Engineer: The target is PqqD, coenzyme PQQ synthesis protein D, from bacteria.
Target sequence: MPTSNQEVLSIVFRILEGLEYEVSPEGIVTILEKQEHKVQKFFRRLRFNIPKYKRISLDEYGSYIFLQIDGMKTVKDIGEKLEAKYGDKAQPLYERLLLFLNHIEVNCHYIEKINF
Starting nanobody sequence: EVQLVESGGGLVQPGGSLRLSCAASGRIDSSFRFGWFRQAPGKGRELVASISWGDGETYYPDSVEGRFTISRDNAKRMVYLQMNSLRAEDTAVYYCAAYRHSPRGGGKTYWGQGTQVTVSS

The two are predicted to dock like this:
């Protein structure tokens, strides 16, 4: 059977340079997205109380995956860590993992593929 | 900036052992993770081991677990890869890499120039 997913499982991601986030004592990742739109800057100059950052918290599953992204582990390696941590609760293992990684790459722009 | 220089590659017989060294210079703190990657001719670069600079936590892919050991010496600013029970399939250029993952700076990857390991009878 062809192993077309084998190339996807070999992808390595890194956290985008400059992305700011916090990690709670419980391991929950909160992304700090800058609010640099012209309108937001204008209201800040007029002393309206507009925060510099929008806070977006990942759930436990997403936080764990995010913290495994280290510019070195492949998707397969991260899946092995997920399976070790969550067992059957991680199923379907790679479908869920890939959906999450694609979301935070393509829709959120938190991570990027490393081109070796 | 961080600079990495590998050494210790060479020619070794199957079943033999070899120890690679990675000398790191520049500002390195507990947020760094170091890894060894290898690249065989015509193949992609793959991780064989990694270690946290701060707490020494290690990771090994299934394919090499049990034969390779990564270690670090914070005082000497060195990262090592001990390779045992070497096989022809381990023949590759071996690269040291460092990755910084921090809440304020995101991710940054640094690479050495590589050292050749050849396993041949």
């Amino acid at each position: 059977m062809p192993t077309s997913n084998q190339e996807v499982l070999s992808i390595v991601f890194r956290i985008l340079e400059g992305l700011e986030y916090e990690v709670s004592p419980e391991g929950i990742v909160t992304i700090l997205e800058k609010q640099e739109h012209k309108v937001q800057k204008f209201f800040r100059r007029l002393r309206f109380n507009i925060p510099k950052y929008k806070r977006i918290s990942l759930d436990e599953y997403g936080s764990y995956i995010f913290l495994q992204i280290d510019g070195m582990k492949t998707v397969k390696d991260i899946g092995e860590k997920l399976e070790a941590k969550y067992g059957d609760k991680a199923q379907p293992l790679y479908e869920r993992l890939l959906l999450f990684l694609n979301h935070i790459e393509v829709n959120c722009h938190y991570i990027e593929k490393i081109n070796f | 900036e961080v600079q990495l220089v590998e050494s210790g590659g060479g020619l070794v017989q199957p079943g033999g052992s070899l120890r690679l060294s990675c000398a790191a210079s520049g500002r390195i703190d507990s947020s760094f993770r170091f890894g060894w990657f290898r690249q065989a001719p015509g193949k992609g670069r793959e991780l064989v081991a990694s270690i946290s600079w701060g707490d020494g936590e290690t990771y090994y892919p299934d394919s090499v677990e049990g034969r390779f050991t990564i270690s670090r010496d914070n005082a000497k600013r060195m990262v090592y890869l001990q390779m045992n029970s070497l096989r022809a399939e381990d023949t590759a250029v071996y690269y040291c890499a460092a990755y910084r993952h921090s809440p304020r700076g995101g991710g940054k990857t640094y690479w050495g120039q590589g050292t050749q390991v050849t396993v041949s009878s």

Analyst: Every structure and every binding outcome discussed here comes out of a structure prediction model; none has been measured.

Engineer: Round one makes two replacements in the starting design, R33G in CDR1 and H101Q in CDR3. How does the pair do?

Analyst: It is predicted to weaken binding, so the starting design stays the template. Numbers simply count along the nanobody chain. In the template, the binder's R33 sits near the target's K73, two positive charges side by side, while H101 lies against the target's I15 and Y21 and hydrogen-bonds to Y21. The model places neither new residue with confidence, so there are no new contacts to read. With both changed at once, the loss can't be assigned to either.

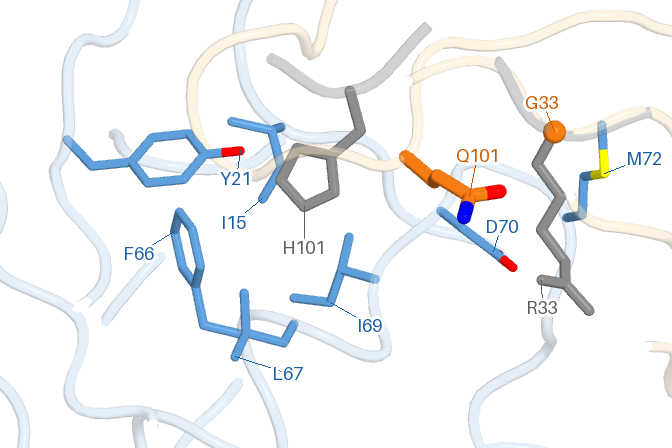
R33G and H101Q laid onto the earlier design's pose, with old side chains gray, new ones orange and target residues including I15, Y21, D70 and M72 blue. Each close-up shows one of several predicted models, with close polar atoms joined by dashes; the description keeps to bonds found in a majority of the models.

Engineer: Round two is T109F, late in CDR3. Does a large aromatic ring help or hurt there?

Analyst: Predicted binding is stronger, and F109 joins the template. The old threonine only grazes the target's R14. The phenylalanine reaches G71, M72, I114 and F116, a largely greasy patch. The likely reason is size and hydrophobicity: a broad, nonpolar ring can cover a surface that a small, polar threonine leaves open.

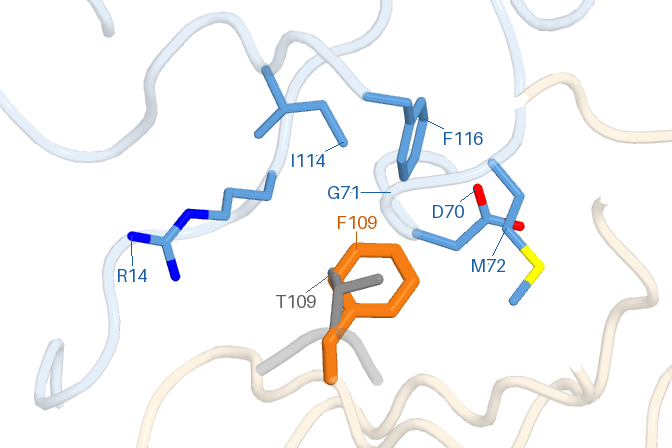
Close-up of T109F with target residues R14, D70, G71, M72, I114 and F116.

Engineer: Round three pairs R33K in CDR1 with Y59Q in CDR2. What happens?

Analyst: The pair ranks higher than the template, and both replacements are carried forward. With F109 in place, R33 already forms a salt bridge with the target's D70 and rests against D70 and M72, still close to K73. K33 keeps all of that, as expected when one positive side chain replaces another. At 59, the tyrosine's hydrogen bond to the target's D77 goes, but the glutamine lies against both K73 and D77. Nearby, the binder's S50 now touches M72. The contacts don't show which replacement brings the gain.

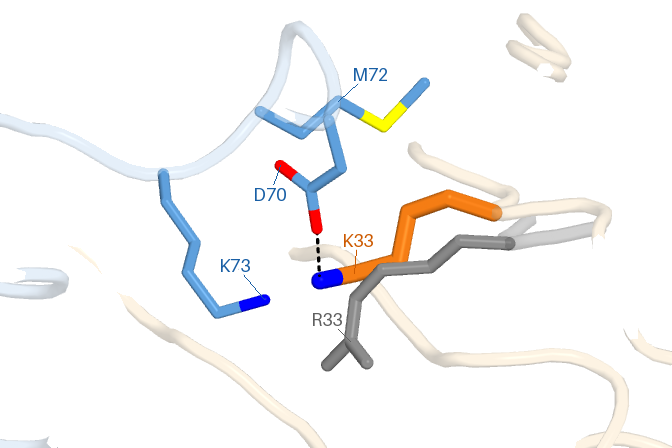
Close-up of R33K with target residues D70, M72 and K73.

Engineer: Round four tries H101Q by itself on this template. Is it any different alone?

Analyst: It is less likely to bind, by the model, so H101 stays. The histidine lies against the target's I15, Y21 and L67 and hydrogen-bonds to Y21. The glutamine keeps the hydrogen bond but loses the packing, probably because it has no aromatic ring to lay against those residues. Other contacts shift too: F109 trades F116 for M72, and backbone hydrogen bonds from R45 to F116 and from G107 to L16 disappear.

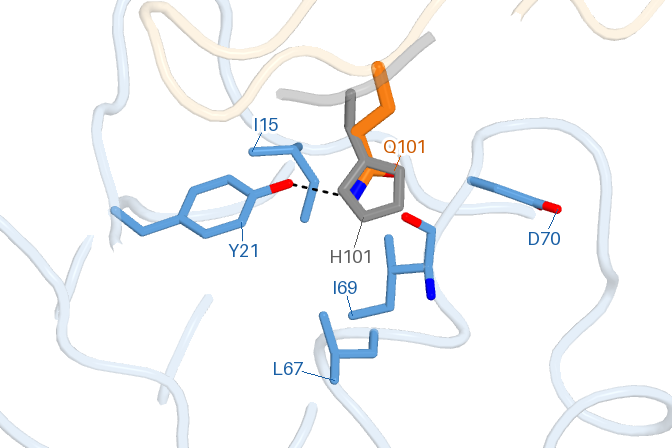
Close-up of H101Q with target residues I15, Y21, L67, I69 and D70.

Engineer: Round five combines F34D in CDR1 with S102L in CDR3. How does that fare?

Analyst: Much worse: the modelled interaction gets far weaker, and the template is unchanged. F34 only brushes the target's M72, and D34 does the same. At 102, the serine's backbone hydrogen bond to the target's Y21 is lost, leaving the leucine in slight contact with Y21. G107 also loses its backbone hydrogen bond to L16. A negative charge beside a greasy methionine is a plausible part of the problem, but the two replacements aren't separated.

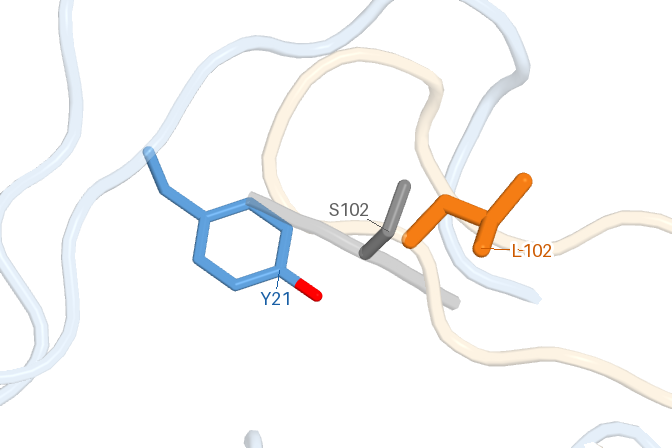
Close-up of S102L with target residue Y21.

Engineer: Round six puts side chains on two glycines, G35L in CDR1 and G106N in CDR3. Is there room for them?

Analyst: Apparently not for both, since predicted binding is far weaker. The template keeps its glycines. G35 sits lightly by the target's M72, and G106 forms a backbone-to-backbone hydrogen bond with L19. The model can't settle either new residue into a dependable position. Added bulk is the likely trouble, though this round can't say at which site.

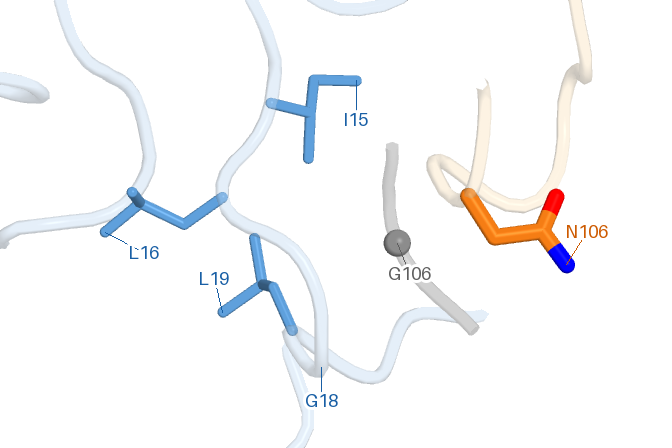
Close-up of G106N with target residues I15, L16, G18 and L19.

Engineer: Round seven is F34Y, which adds just a hydroxyl group to the ring in CDR1. Does such a small change register?

Analyst: It does, and the variant ranks lower than the template, so F34 remains. Both the phenylalanine and the tyrosine make only marginal contact with the target's M72. Nothing in the contacts accounts for the drop.

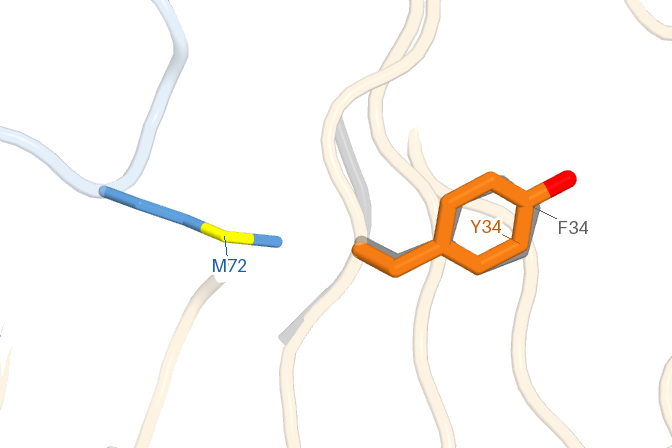
Close-up of F34Y with target residue M72.

Engineer: Round eight changes two CDR3 positions, R104G and F109T. The second restores the starting residue. What does the model say?

Analyst: It predicts far weaker binding, and the template keeps R104 and F109. R104 forms a salt bridge with the target's E22, which glycine, having no charged side chain, can't replace. F109 covers R14, G71, I114 and F116, while T109 merely grazes R14. Both losses fit the result, but the round doesn't weigh one against the other.

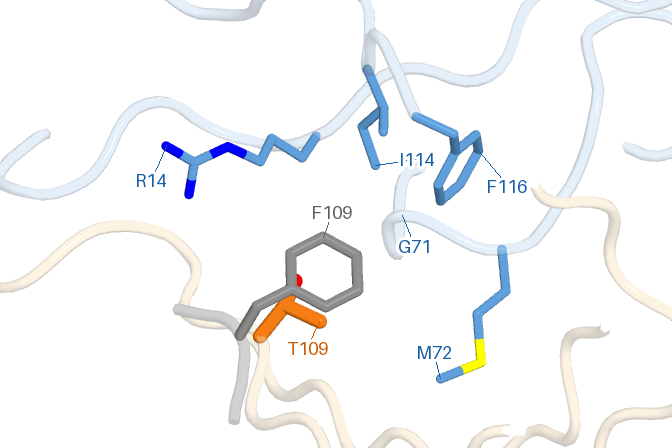
Close-up of F109T with target residues R14, G71, M72, I114 and F116.

Engineer: Round nine is G35S alone, about the smallest polar side chain available for that CDR1 glycine. Is it tolerated?

Analyst: No, it ranks far lower, and G35 stays. The glycine has only a light touch on the target's M72, and the serine gets no trustworthy placement. The old contact is too small to explain so large a drop. A tight spot with no space for a side chain is one possible inference.

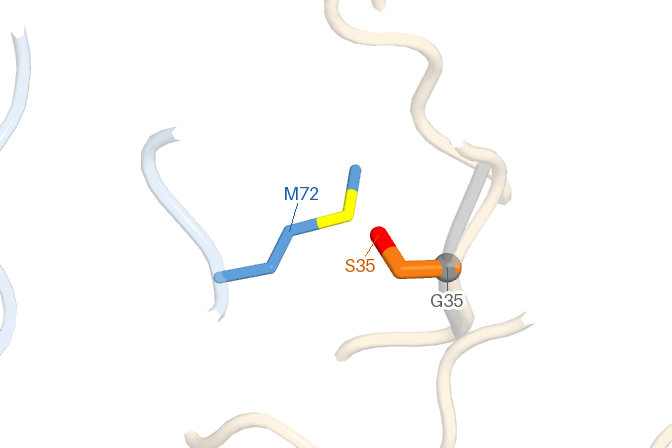
Close-up of G35S with target residue M72.

Engineer: Round ten turns to another CDR3 glycine with G107A, adding a single methyl group. Does it matter?

Analyst: Yes, it is predicted to weaken binding, so G107 is retained. The glycine's backbone hydrogen-bonds to the target's R14 and to the backbones of I15 and L16. With alanine those bonds are gone, leaving only loose contact with I15, L16 and E17. The neighboring G106 also loses its backbone bond to L19. Even a methyl group may be too large where the two backbones run this close.

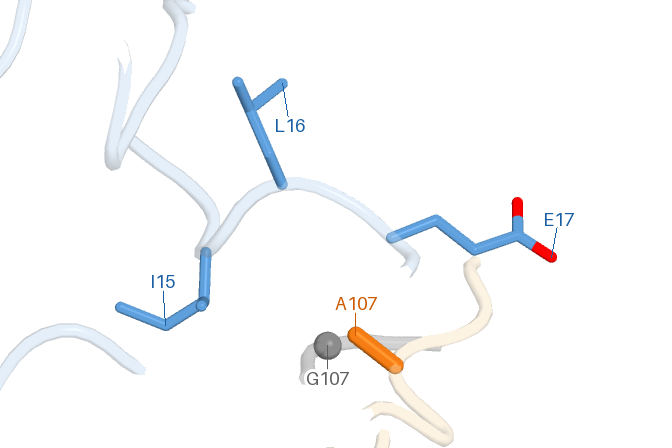
Close-up of G107A with target residues I15, L16 and E17.

Engineer: Round eleven, K33Y, swaps a charged CDR1 side chain for an aromatic one. Is the ring a fair exchange?

Analyst: Not by the model, which puts it far below the template; K33 stays. The lysine pairs with the target's D70 in a salt bridge and also rests against M72. The tyrosine can't be placed reliably, so its contacts are unknown. The simplest inference is that an uncharged ring can't replace the lysine's charge pairing with D70.

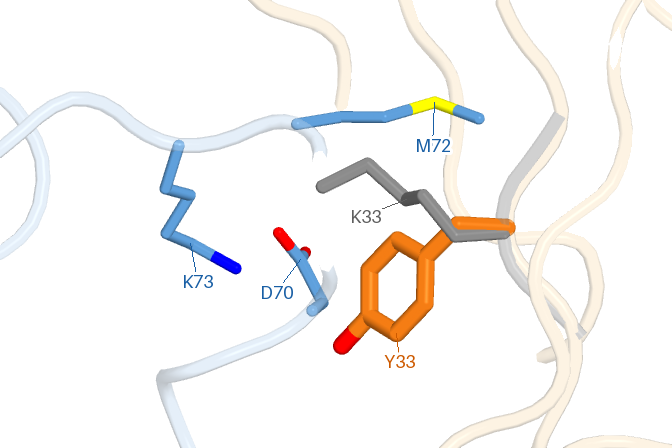
K33Y laid onto the earlier design's pose, with target residues D70, M72 and K73.

Engineer: Round twelve returns to 107 with G107R, a long, positively charged side chain. How does it compare?

Analyst: The modelled interaction gets far weaker, and glycine is kept again. This is the position whose backbone bonds to the target's R14, I15 and L16. No reliable position emerges for the arginine. Its bulk is the likely obstacle, in line with the alanine result, and a positive charge near R14 wouldn't be expected to help.

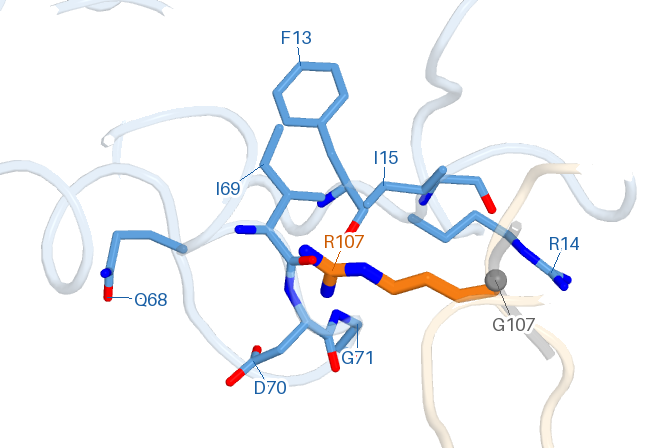
G107R laid onto the earlier design's pose, with target residues including R14, I15, I69 and D70.

Engineer: Round thirteen is G105A, two positions earlier in the same loop. Does this glycine behave like the others?

Analyst: It doesn't: predicted binding is stronger, and A105 enters the template. Glycine and alanine make the same contact, a backbone-to-backbone hydrogen bond with the target's G18. So a methyl group is accommodated here, but the contacts don't reveal where the gain comes from.

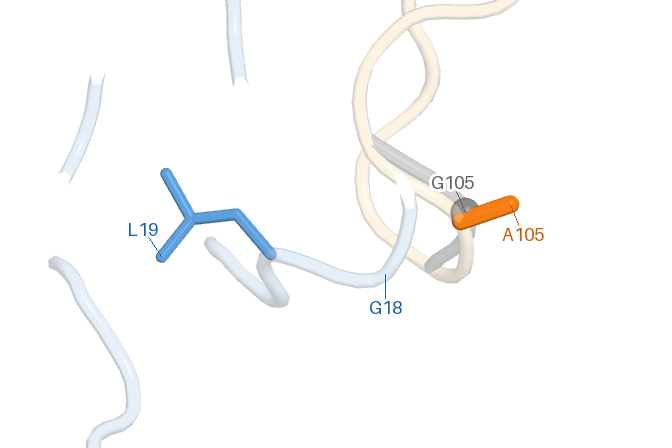
Close-up of G105A with target residues G18 and L19.

Engineer: Round fourteen is R104Y in CDR3. Can an aromatic residue do the arginine's job?

Analyst: The model ranks it lower, so R104 stays. That is surprising from the contacts alone. In this template the arginine only skims the target's E20, while the tyrosine lies against E20, E22 and L32 and hydrogen-bonds to E22. A possible reason is the lost positive charge next to two acidic residues. The round is a reminder that more visible contact doesn't guarantee a better prediction.

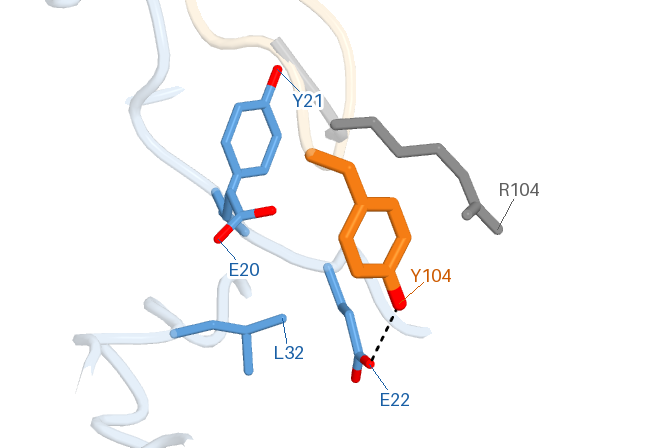
Close-up of R104Y with target residues E20, Y21, E22 and L32.

Engineer: Round fifteen, Q59E, makes the CDR2 glutamine negative. With a lysine nearby, does charge help?

Analyst: No, predicted binding is weaker, and Q59 remains. E59 does form a salt bridge with the target's K73, but the binder's E57 loses the one it had with that same lysine. The new charge also sits near D70, and the packing on D77 is lost. K108 gains a salt bridge with E17, yet the design still drops. The likely reason is that a negative side chain is poorly suited to a site bordered by the target's own acids.

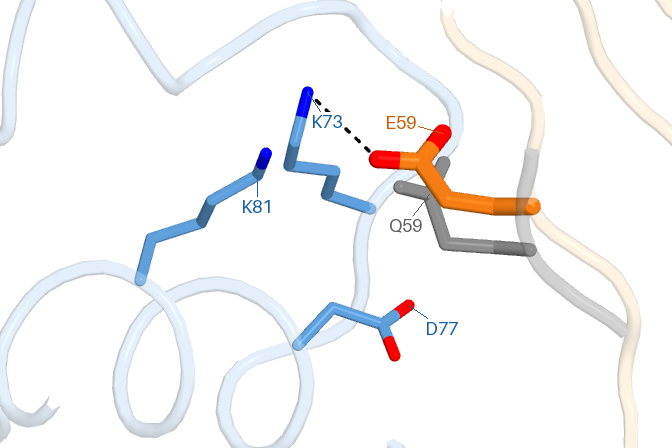
Close-up of Q59E with target residues K73, D77 and K81.

Engineer: Round sixteen repeats G35S, now with A105 in the template. Does the new background change the answer?

Analyst: It doesn't; the variant is again far less likely to bind, by the model. G35 still makes just a light contact with the target's M72, and the serine again finds no dependable placement. The same inference holds: there may be no room for a side chain.

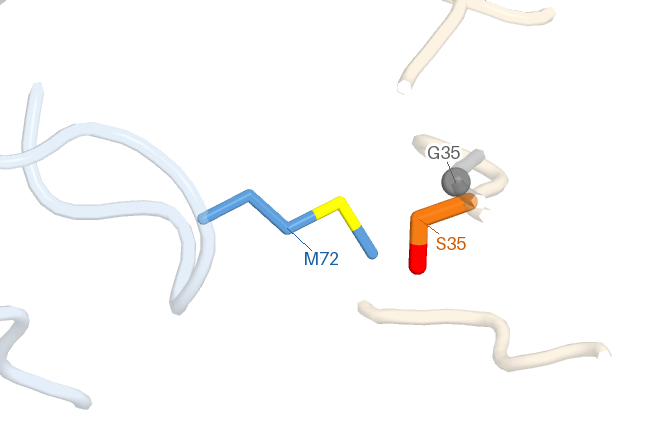
Close-up of G35S with target residue M72.

Engineer: Round seventeen isolates G106N, seen earlier only alongside G35L. What does it do alone?

Analyst: It weakens predicted binding, though not as drastically as the earlier pair did. G106 stays. The asparagine gains packing on the target's I15 but gives up the backbone bond to L19. Backbone bonds from A105 to G18 and from G107 to I15 go as well, as does the salt bridge between E57 and K73. A side chain at 106 probably disturbs how closely this stretch of the loop can lie along the target.

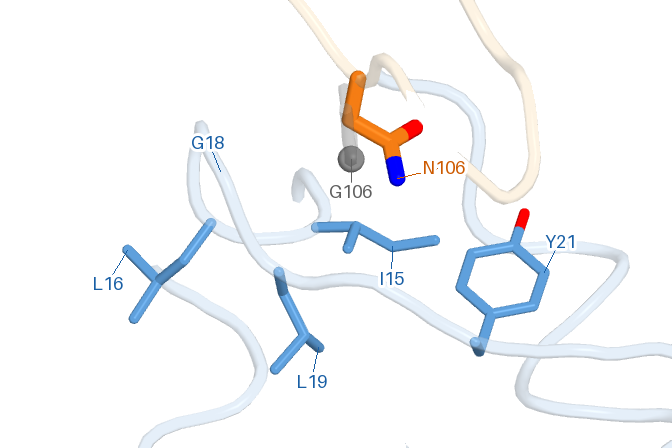
Close-up of G106N with target residues I15, L16, G18, L19 and Y21.

Engineer: Round eighteen pairs A105P with F109L, both in CDR3. How do they do?

Analyst: Together they rank far lower, and neither is kept. A105 loses its backbone hydrogen bond to the target's G18, and P105 only skims G18 and L19. F109 covers G71, I114 and F116, whereas L109 makes slight contact with R14 and I114. Leucine is greasy but smaller and not aromatic, which may explain the thinner coverage. How much of the fall belongs to each replacement stays open.

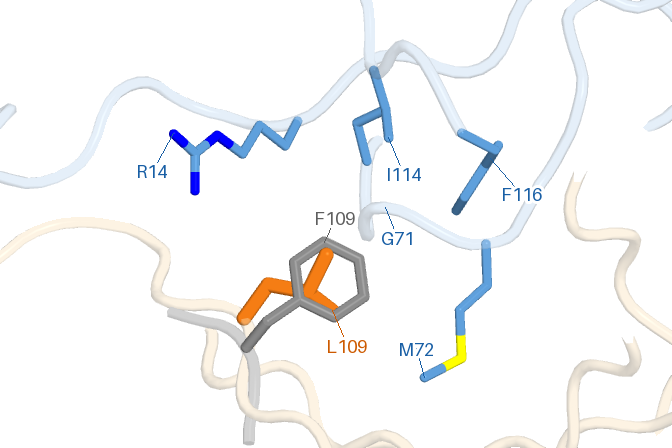
Close-up of F109L with target residues R14, G71, M72, I114 and F116.

Engineer: Round nineteen brings H101Q back, this time with Y99N beside it in CDR3. Does the company change anything?

Analyst: Yes, the pair is predicted to strengthen binding, and both replacements enter the template. Y99 packs on the target's R14, D70 and G71, and its side chain hydrogen-bonds to the backbone of I15. N99 gives up that packing, and its side chain bonds to the backbone of D70 instead. Q101 keeps contact with I15, and its side chain bonds to the backbone of I69 rather than to Y21. Two small polar side chains that both reach target backbone may suit this spot. Since H101Q alone ranked lower beside Y99, in a template that still had G105, the gain may depend on the combination; Y99N alone is untested.

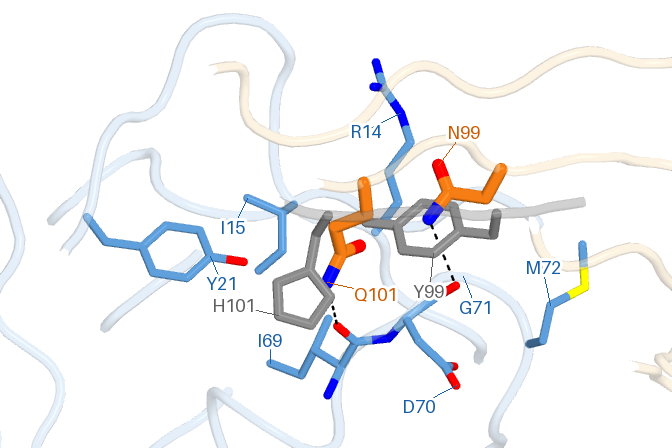
Close-up of Y99N and H101Q with target residues including R14, I15, Y21, I69 and D70.

Engineer: So which design is the overall best?

Analyst: The template as it now stands, carrying R33K, Y59Q, Y99N, H101Q, G105A and T109F. It is predicted to bind far more strongly than the starting design, and the model is confident about its interface. Whether it binds in reality is unknown.
Final nanobody sequence: EVQLVESGGGLVQPGGSLRLSCAASGRIDSSFKFGWFRQAPGKGRELVASISWGDGETQYPDSVEGRFTISRDNAKRMVYLQMNSLRAEDTAVYYCAANRQSPRAGGKFYWGQGTQVTVSS

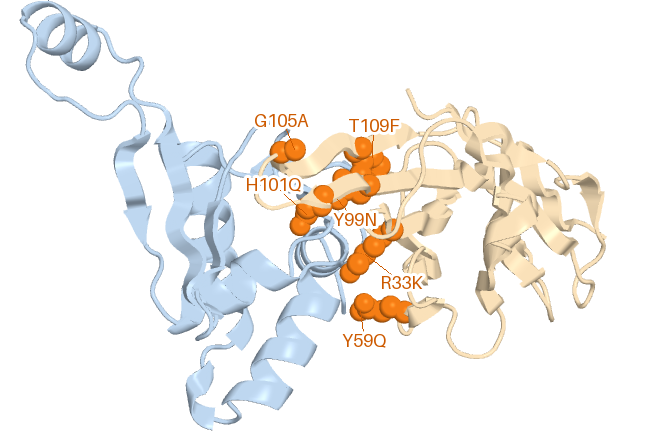
The whole final complex, target pale blue and nanobody pale orange, with the side chains that differ from the start shown as orange spheres.

Engineer: What does this target want from a binder, then?

Analyst: The predictions favor a CDR3 that runs its backbone along the target's stretch from R14 to Y21. Residues 103, 105, 106 and 107 carry that contact. Glycine is favored at 106 and 107, where every side chain tried ranks lower, while 105 accepts alanine. Proline at 105 looks risky, though it was tried only together with F109L.

At 109, they favor a large aromatic side chain over the greasy patch around M72 and I114. Phenylalanine beats threonine on its own; leucine did badly, but in a pair.

At 33, a positive side chain suits the target's D70. Lysine works, tyrosine alone fails badly, and whether lysine improves on arginine is unresolved. At 104, arginine is favored over tyrosine near the acidic E20 and E22. At 59, neutral glutamine is favored over glutamate, while its advantage over tyrosine was seen only alongside R33K.

At 99 and 101, asparagine and glutamine are favored as a pair, bonding to the backbones of D70 and I69. Glutamine at 101 beside Y99 is not.

Finally, leave G35 and F34 alone. Serine at 35 ranks far lower both times, and even tyrosine at 34 costs something, although neither residue touches the target much. The predictions warn against bulk in the tight glycine positions, negative charge near D70 and D77, and judging a replacement by its visible contacts alone.